A helical surface that mixes charged and greasy side chains poses a double problem for a binder. Nonpolar groups gain from being covered, while carboxylates and amines give up their water only at a cost that new polar partners must repay. The site considered here, on an alkyl transferase from Cryptosporidium, is such a surface, and the binder is a nanobody (VHH).

Target sequence: MISLIKRVLEIVLTRFLSIFKINHVAIILDGNRRYAKAMGISQLEGHKQGALLIKKILPLFIKLKVKYISMFVFSMENFSRNQENVDDTFNVIKDYILKEGNWLNEKNSKVVISGKIEMLPKELLDTLKDLELKTKENNGIVLNICCAYSWTAELEMASKKYLENYKNVNSNNINQIQDITLSDEKFKSFIYNPEIPFPNILIRTSGETRLSDFLIYQVCHNTRIYFVKTLWPQINPLNILIVILHYVIFYL

Starting nanobody: DVQLVESGGGVVQPGGSLRLSCVASGYTGSFRMMGWYRQAPGKEREKVAHIFSVGSTDYADSAKGRFTISRDESKNTVYLQMNSLRPEDTAAYYCRAIALKDEADYWGQGTLVTVSS

Co-folded model of the target and the binder:
Amino acid sequence: MISLIKRVLEIVLTRFLSIFKINHVAIILDGNRRYAKAMGISQLEGHKQGALLIKKILPLFIKLKVKYISMFVFSMENFSRNQENVDDTFNVIKDYILKEGNWLNEKNSKVVISGKIEMLPKELLDTLKDLELKTKENNGIVLNICCAYSWTAELEMASKKYLENYKNVNSNNINQIQDITLSDEKFKSFIYNPEIPFPNILIRTSGETRLSDFLIYQVCHNTRIYFVKTLWPQINPLNILIVILHYVIFYL
Amino acid sequence: DVQLVESGGGVVQPGGSLRLSCVASGYTGSFRMMGWYRQAPGKEREKVAHIFSVGSTDYADSAKGRFTISRDESKNTVYLQMNSLRPEDTAAYYCRAIALKDEADYWGQGTLVTVSS
Repeated sequence: MISLIKRVLEIVLTRFLSIFKINHVAIILDGNRRYAKAMGISQLEGHKQGALLIKKILPLFIKLKVKYISMFVFSMENFSRNQENVDDTFNVIKDYILKEGNWLNEKNSKVVISGKIEMLPKELLDTLKDLELKTKENNGIVLNICCAYSWTAELEMASKKYLENYKNVNSNNINQIQDITLSDEKFKSFIYNPEIPFPNILIRTSGETRLSDFLIYQVCHNTRIYFVKTLWPQINPLNILIVILHYVIFYL
Repeated sequence: DVQLVESGGGVVQPGGSLRLSCVASGYTGSFRMMGWYRQAPGKEREKVAHIFSVGSTDYADSAKGRFTISRDESKNTVYLQMNSLRPEDTAAYYCRAIALKDEADYWGQGTLVTVSS
């Protein structure tokens, strides 16, 4: 139950913090399985509760004038979990998008996908690609869904594309490895969704103090990283607002 | 050679109904999206409705509640059922399709819908 005072504080703080227009927030949504265990519910239901929270949190970021959100929904390492858990997670993602994709579109949200998505089951892949196409011309908040994602896989993909482009532009001039020149600006153009600026803030929920190969290149220089103890399904607007407030006071 | 052929346009009184069809010929694959756009004289072309490969749909505000998009995948055909037609629905209606494999973007020639008493 949210008291009237808490709701008023959320509104006032949101209005104040929106002045600073934090550009990009990245989130590692951790703690669904631990939440399920604590509540005595199935892991599938835990993941469903985590997915339901997105509908509550996205409007908050829109009110804050955030332009980009990156959400780590399934890592490359998550494929090593037992198959039932993997399948359940994929079905939760798919079912959420099928149910809520029109709501995302009505919010003028543009959805983009980052990850090795060819590894996804056909139904999930088509669901994601359909949503990306449906929202392609929207110009509101950009939701970057990181699914089947790792920086290691992104690095591999971007490096291959960079080399292919380099050879096409510099044919006949590449006789030895020393002839290959790397340009940081050109390399950035080959990552997933290169138009997305690097995050200002990264938040990991559930008390884990590691990045799990999420956006390593993008966050290593200027991103302020917050490790929040709260499990993702238990996050409320004030948890997010406190992080934004701390960032504004100490690092902006 | 892929062609989108629209049919079902015509003249109808306000409050009437029409069903548009669009058949994709010369294509054996699936589409990521099939849909309808319209262009009234002197206006820009605008979205009316989309249907996506997983069956989800998207409608312009002006079409919601009155128009229904559907498809027959066995015939690579998309339909637009237009009910409660109004004079402002008068336009040329165009079929659009985006191929699943290569995302090639196809447009039909258009079919005219006139709503007048």

Residues are numbered sequentially along each chain, not by an antibody convention. All structures are computed, and every effect described reflects how a predicted interface is rated, with nothing measured.

The target presents acidic Asp126 and Asp130, basic Lys129 and Lys134, and nonpolar Leu98 and Leu133. The starting nanobody meets them with Arg32 and Met33 in CDR1, Phe52, Ser53, Val54 and Asp58 in CDR2, and Ile98 and Glu103 in CDR3. Each round edits the baseline, the best design up to that point.

## Round 1: Ile98Val

Ile98Val, in CDR3, leaves predicted binding essentially unchanged. Valine is one carbon shorter but still rests against target Leu133, so that carbon appears dispensable. Elsewhere, binder Val54 loses contact with target Leu98, and binder Glu103 comes near the like-charged target Glu132, without evident net cost. The baseline keeps isoleucine.

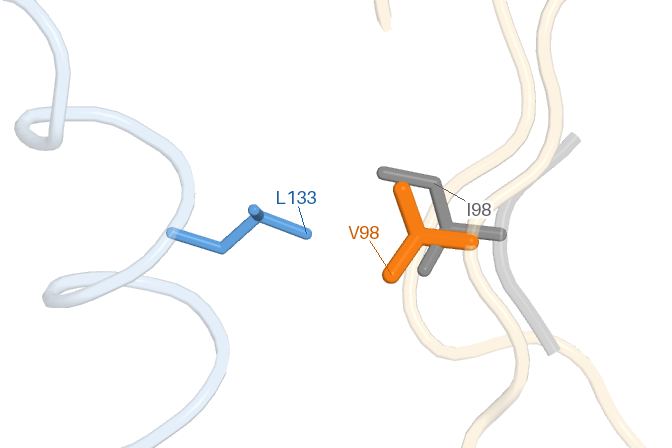
Ile98Val beside target Leu133, with the old side chain in gray, the new one in orange and target residues in blue. Each close-up shows one of several predicted models, with close polar atoms joined by dashes; the description keeps to bonds found in a majority of the models.

## Round 2: Ser53Ile

With Ser53Ile in CDR2, the modelled interface deteriorates sharply. Serine hydrogen-bonds to target Asp130 through both its backbone and its side chain, whereas the variant has no reliable predicted placement. Isoleucine removes the hydroxyl and adds branched bulk beside a carboxylate, and either could be responsible. Serine stays.

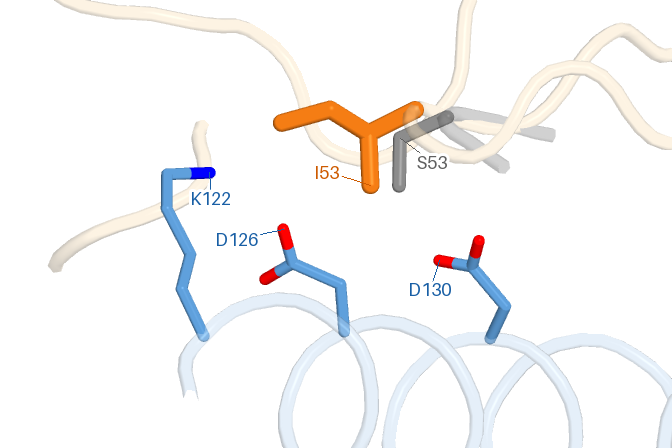
Ser53Ile with target Lys122, Asp126 and Asp130.

## Round 3: Thr57Ile

Thr57Ile, also in CDR2, makes no appreciable difference to computed binding. Both side chains only graze target Asn102 and Lys134, so the added hydrocarbon probably has little to cover. A salt bridge between the binder's framework Lys64 and target Glu106 disappears, which suggests that this pairing contributes little. The edit is not adopted.

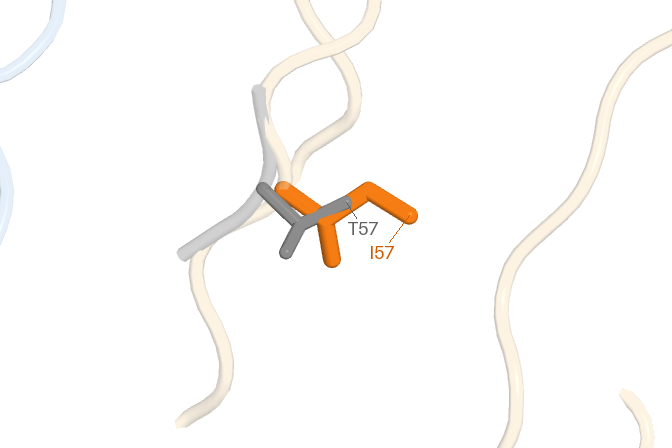
Thr57Ile, with no target residue near enough to be drawn.

## Round 4: Ser56Leu

Ser56Leu, in CDR2, is predicted to improve binding. Serine hardly reaches target Lys134, while leucine lies against both that residue and target Leu98. Lysine has a hydrocarbon stem beneath its charged tip, so the pair plausibly offers a nonpolar surface that the longer side chain can cover.

Binder Val54 also gains contact with target Thr127. The design advances despite losing the hydrogen bond from binder Asp58 to target Asn105 and the bridge from binder Lys64 to target Glu106. Leu56 enters the baseline.

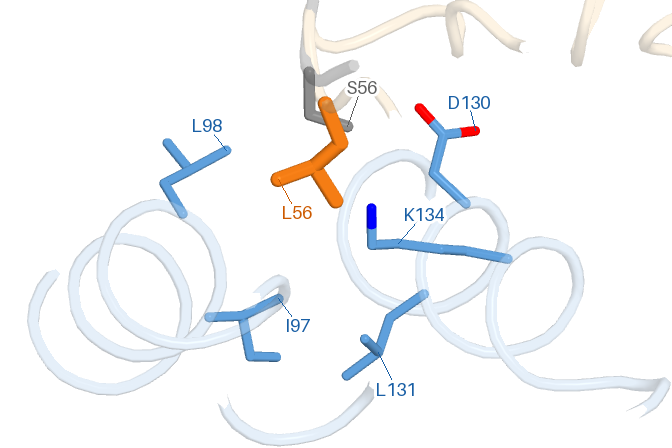
Ser56Leu among target Ile97, Leu98, Asp130, Leu131 and Lys134.

## Round 5: Val54Arg

Val54Arg, in CDR2, brings a large predicted loss. Valine sits against target Leu98, Asp126, Thr127 and Asp130, with its backbone hydrogen-bonded to Asp130. The nearby acids might seem to invite arginine, but the variant yields no trustworthy complex. A long, charged side chain probably fits poorly where a compact one is closely surrounded, and the edit is dropped.

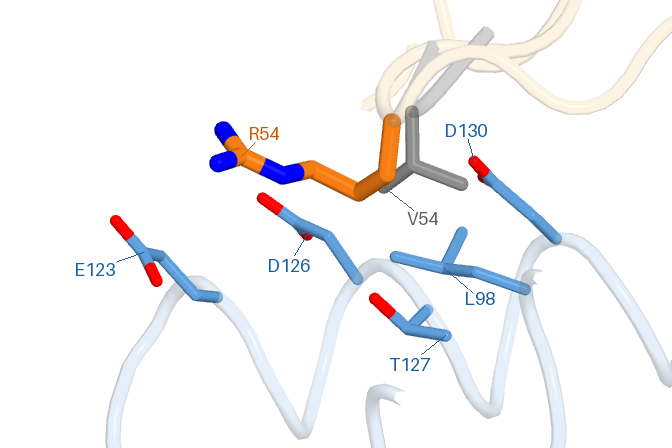
Val54Arg with target Leu98, Glu123, Asp126, Thr127 and Asp130.

## Round 6: Val54Lys

The Val54Lys variant is a much poorer predicted binder. Lysine forms a salt bridge with target Glu123, lies along Glu123 and Asp126, and preserves the backbone hydrogen bond to Asp130. It gives up valine's packing against target Leu98, Thr127 and Asp130, however. The new ion pair apparently cannot replace that close fit, so valine remains.

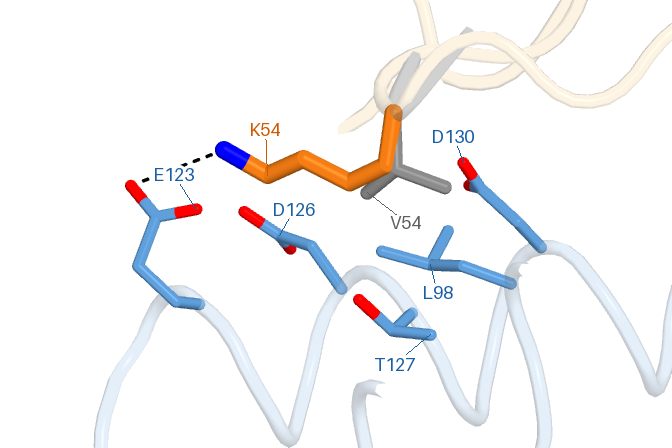
Val54Lys with target Leu98, Glu123, Asp126, Thr127 and Asp130.

## Round 7: Arg32Met

After Arg32Met in CDR1, computed binding goes down steeply. Arginine forms salt bridges with target Asp126 and Asp130 while lying against Lys129 and Leu133. Methionine is similarly long and flexible but uncharged, and the variant cannot be placed with confidence. Hydrocarbon reach alone seems insufficient, and the baseline is unchanged.

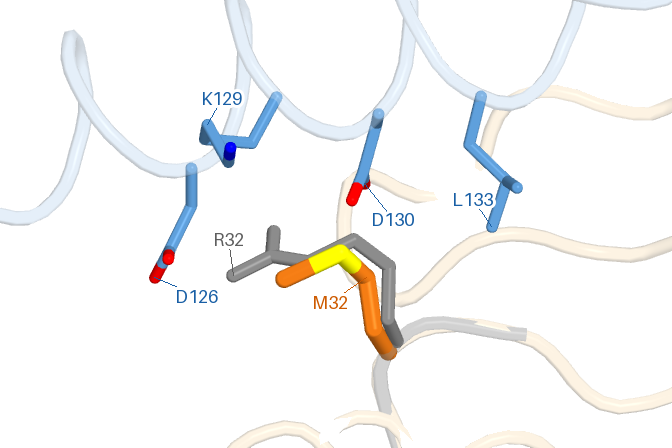
Arg32Met laid onto the earlier design's pose, with target Asp126, Lys129, Asp130 and Leu133.

## Round 8: Arg32Trp

Arg32Trp is predicted to impair binding severely. The indole ring offers a broad face and an NH donor, but no charge to balance target Asp126 and Asp130. No dependable binding geometry emerges, which suggests that extra surface does not substitute for the salt bridges. Arginine is kept.

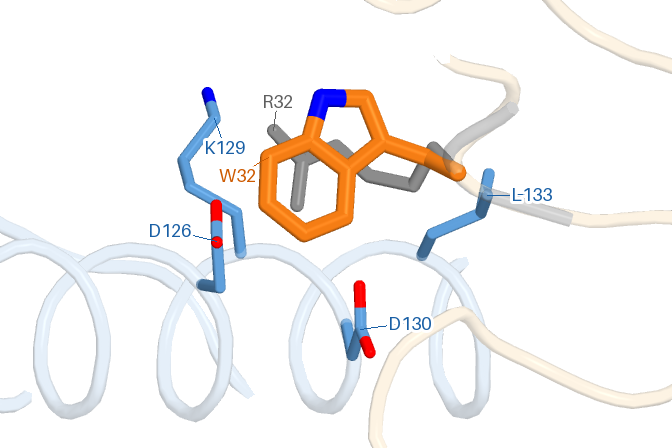
Arg32Trp superimposed on the earlier design's pose, beside target Asp126, Lys129, Asp130 and Leu133.

## Round 9: Arg32Asn

For Arg32Asn, the result is a large predicted loss. An amide can donate hydrogen bonds, but asparagine is neutral and probably too short to span the target aspartates as arginine does. The position of this variant on the target is uncertain, and it is set aside.

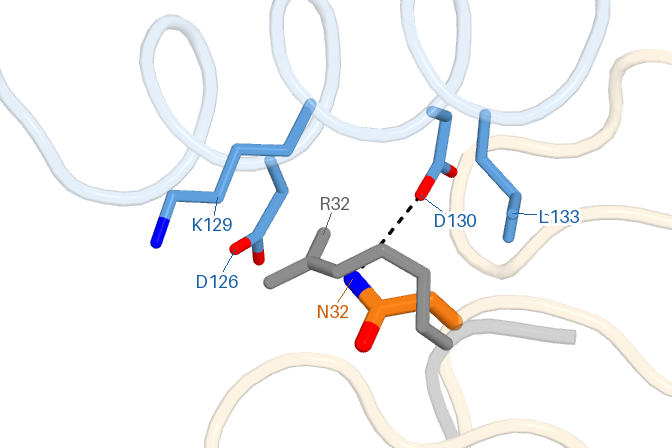
Arg32Asn with target Asp126, Lys129, Asp130 and Leu133.

## Round 10: Arg32Leu

With Arg32Leu, the modelled interface deteriorates greatly. Leucine could in principle suit target Leu133, but it offers nothing to the carboxylates that arginine engages. The complex is again too uncertain for its contacts to be read. Loss of the positive charge is the likely common cause, and Arg32 stays.

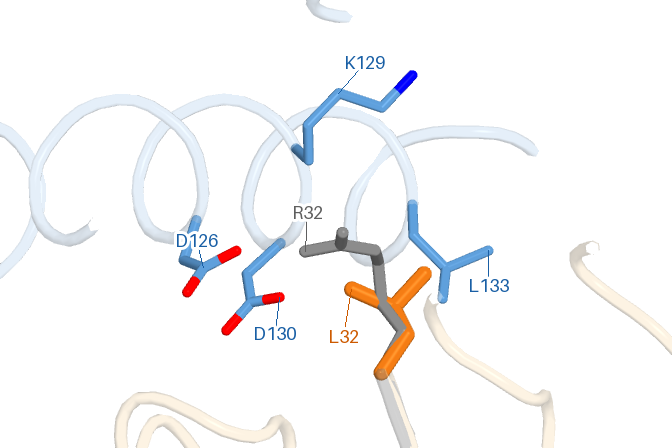
Arg32Leu placed on the earlier design's pose, near target Asp126, Lys129, Asp130 and Leu133.

## Round 11: Arg32Tyr

Arg32Tyr gives a poorer predicted binder, though by a smaller margin than the other replacements at this position. The nanobody adopts a different pose, in which tyrosine hydrogen-bonds to the backbone of target Arg34 and rests against target Arg34 and Leu231. The milder loss therefore describes another arrangement and is no evidence that tyrosine suits the aspartates. The edit is not retained.

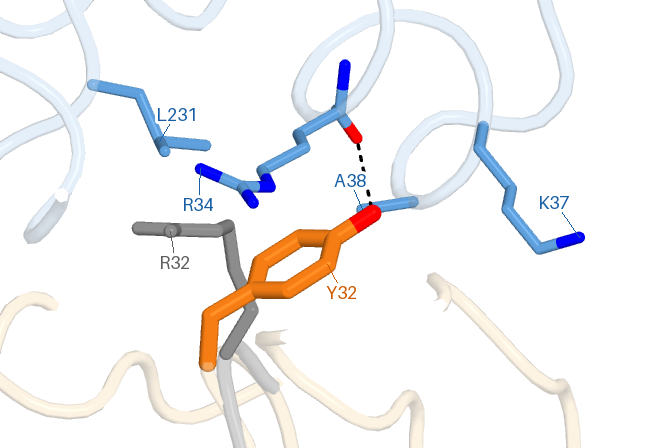
Arg32Tyr with the old binder laid onto the new pose, showing target Arg34, Lys37, Ala38 and Leu231.

## Round 12: Phe52Tyr

Phe52Tyr, in CDR2, produces a predicted gain. Both rings lie against target Asp130, Leu133 and Lys134, and the variant adds a salt bridge from binder Asp58 to target Lys134. Tyrosine preserves the aromatic surface while presenting a more polar edge, which may suit these charged neighbours. No hydrogen bond from the hydroxyl to the target is seen, so the benefit may be indirect. Tyr52 joins Leu56 in the baseline.

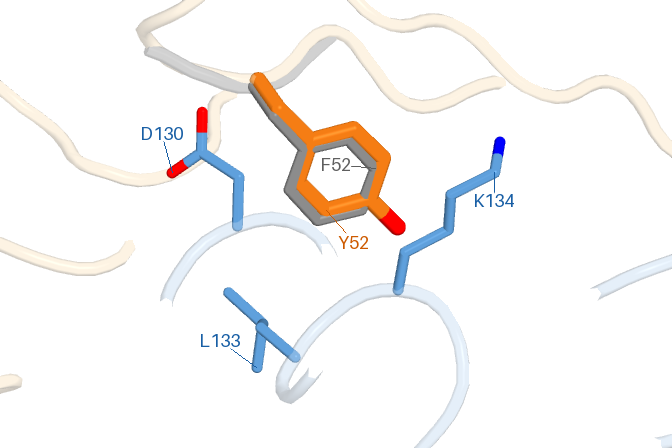
Phe52Tyr against target Asp130, Leu133 and Lys134.

## Round 13: Ile98Gln

With Ile98Gln in CDR3, computed binding goes down. Glutamine still touches target Leu133, but binder Met33 no longer does, and binder Glu103 loses its salt bridge to target Lys129. Since valine is tolerated here, the likely explanation is that a polar, flexible side chain supports the nonpolar cluster around Leu133 less well than a branched aliphatic one. Isoleucine remains.

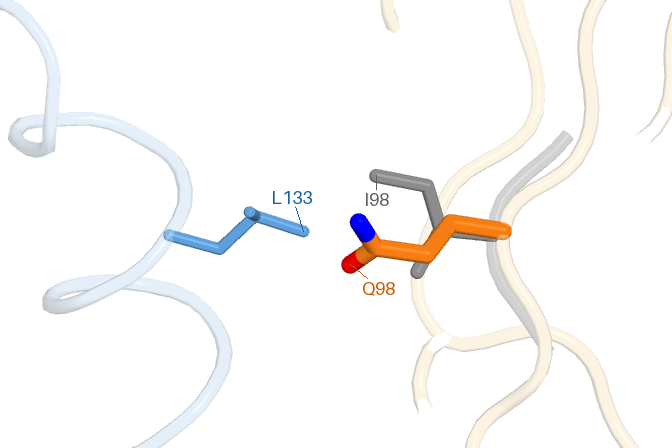
Ile98Gln beside target Leu133.

## Round 14: Leu100Lys

Leu100Lys, in CDR3, yields a better predicted binder. Leucine only brushes target Asp126, whereas lysine forms a salt bridge with it, apparently outweighing the nearby like charge of target Lys122. Packing of binder Leu56 against target Lys134, first seen in round 4, is also re-established. In contrast to position 54, a charge here displaces almost no existing contact, which may explain the different result. Lys100 is carried forward.

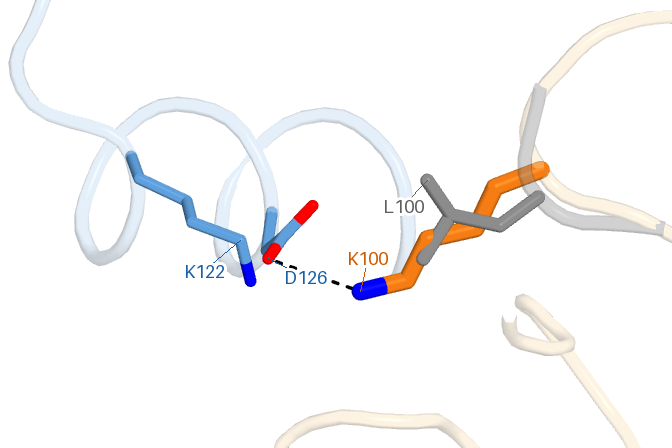
Leu100Lys with target Lys122 and Asp126.

## Round 15: Tyr52Asn

Tyr52Asn is predicted to impair binding heavily. It removes the ring that covers target Asp130, Leu133 and Lys134, and the variant settles into no credible pose. Phenylalanine and tyrosine both support this interface, so the broad ring seems to be the main requirement, which a small polar group cannot meet. The baseline keeps tyrosine.

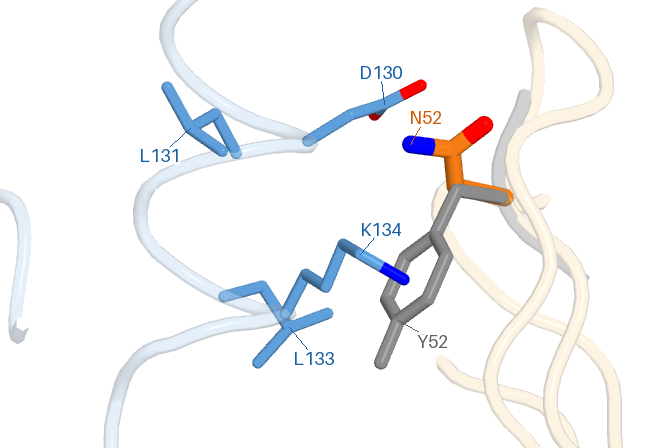
Tyr52Asn laid onto the earlier design's pose, with target Asp130, Leu131, Leu133 and Lys134.

## Round 16: Ser53Thr

Ser53Thr leads to a large predicted loss. Threonine keeps the backbone and side-chain hydrogen bonds to target Asp130 and adds contact with Asp126, while binder Leu56 loses its packing against target Lys134. These changes do not readily explain so large an effect. Threonine and isoleucine both branch at the beta carbon, so crowding or strain in the loop is a possible shared cause. Serine is retained.

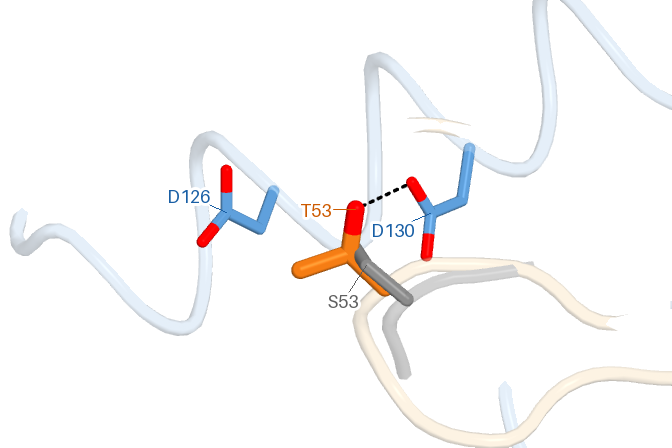
Ser53Thr with target Asp126 and Asp130.

## Final design and target preferences

The best design is the round 14 baseline, Phe52Tyr/Ser56Leu/Leu100Lys. It is a far better predicted binder than the starting nanobody, and its interface is modelled with confidence.

Final nanobody: DVQLVESGGGVVQPGGSLRLSCVASGYTGSFRMMGWYRQAPGKEREKVAHIYSVGLTDYADSAKGRFTISRDESKNTVYLQMNSLRPEDTAAYYCRAIAKKDEADYWGQGTLVTVSS

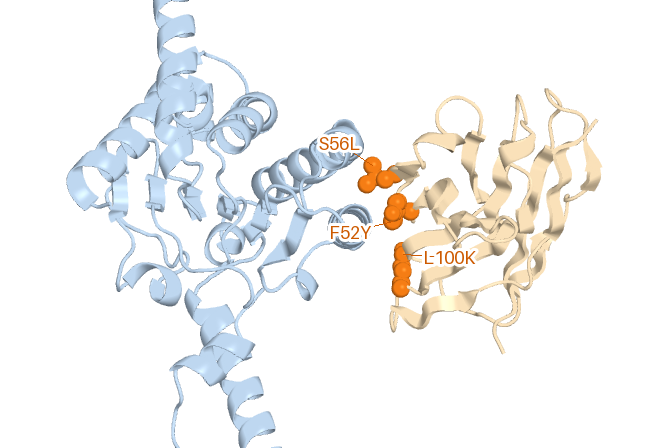
The whole final complex, with the target in pale blue, the binder in pale orange and the side chains that differ from the start as orange spheres.

The predictions favor a binder organized around target Asp126 and Asp130. Arginine at binder position 32 pairs with both, serine at 53 hydrogen-bonds to Asp130, and compact valine at 54 fits between these acids and target Leu98 and Thr127. Lysine at 100 gives Asp126 a further partner from the edge of the site.

Around this polar centre, the predictions favor covering hydrocarbon. Binder position 52 calls for an aromatic ring over target Leu133 and Lys134, with tyrosine preferred. Leucine at 56 reaches target Leu98 and Lys134, and isoleucine or valine at 98 accompanies Met33 against target Leu133. Binder Asp58 pairs with target Lys134 in the final model, although it is never edited, and the side chain at 57 appears to matter little.

The changes to avoid, on these predictions, are neutral residues at binder position 32, branching at 53, long cations at 54, loss of the ring at 52 and a polar amide at 98. The edits that improve computed binding either preserve existing packing or build on side chains that scarcely reach the target.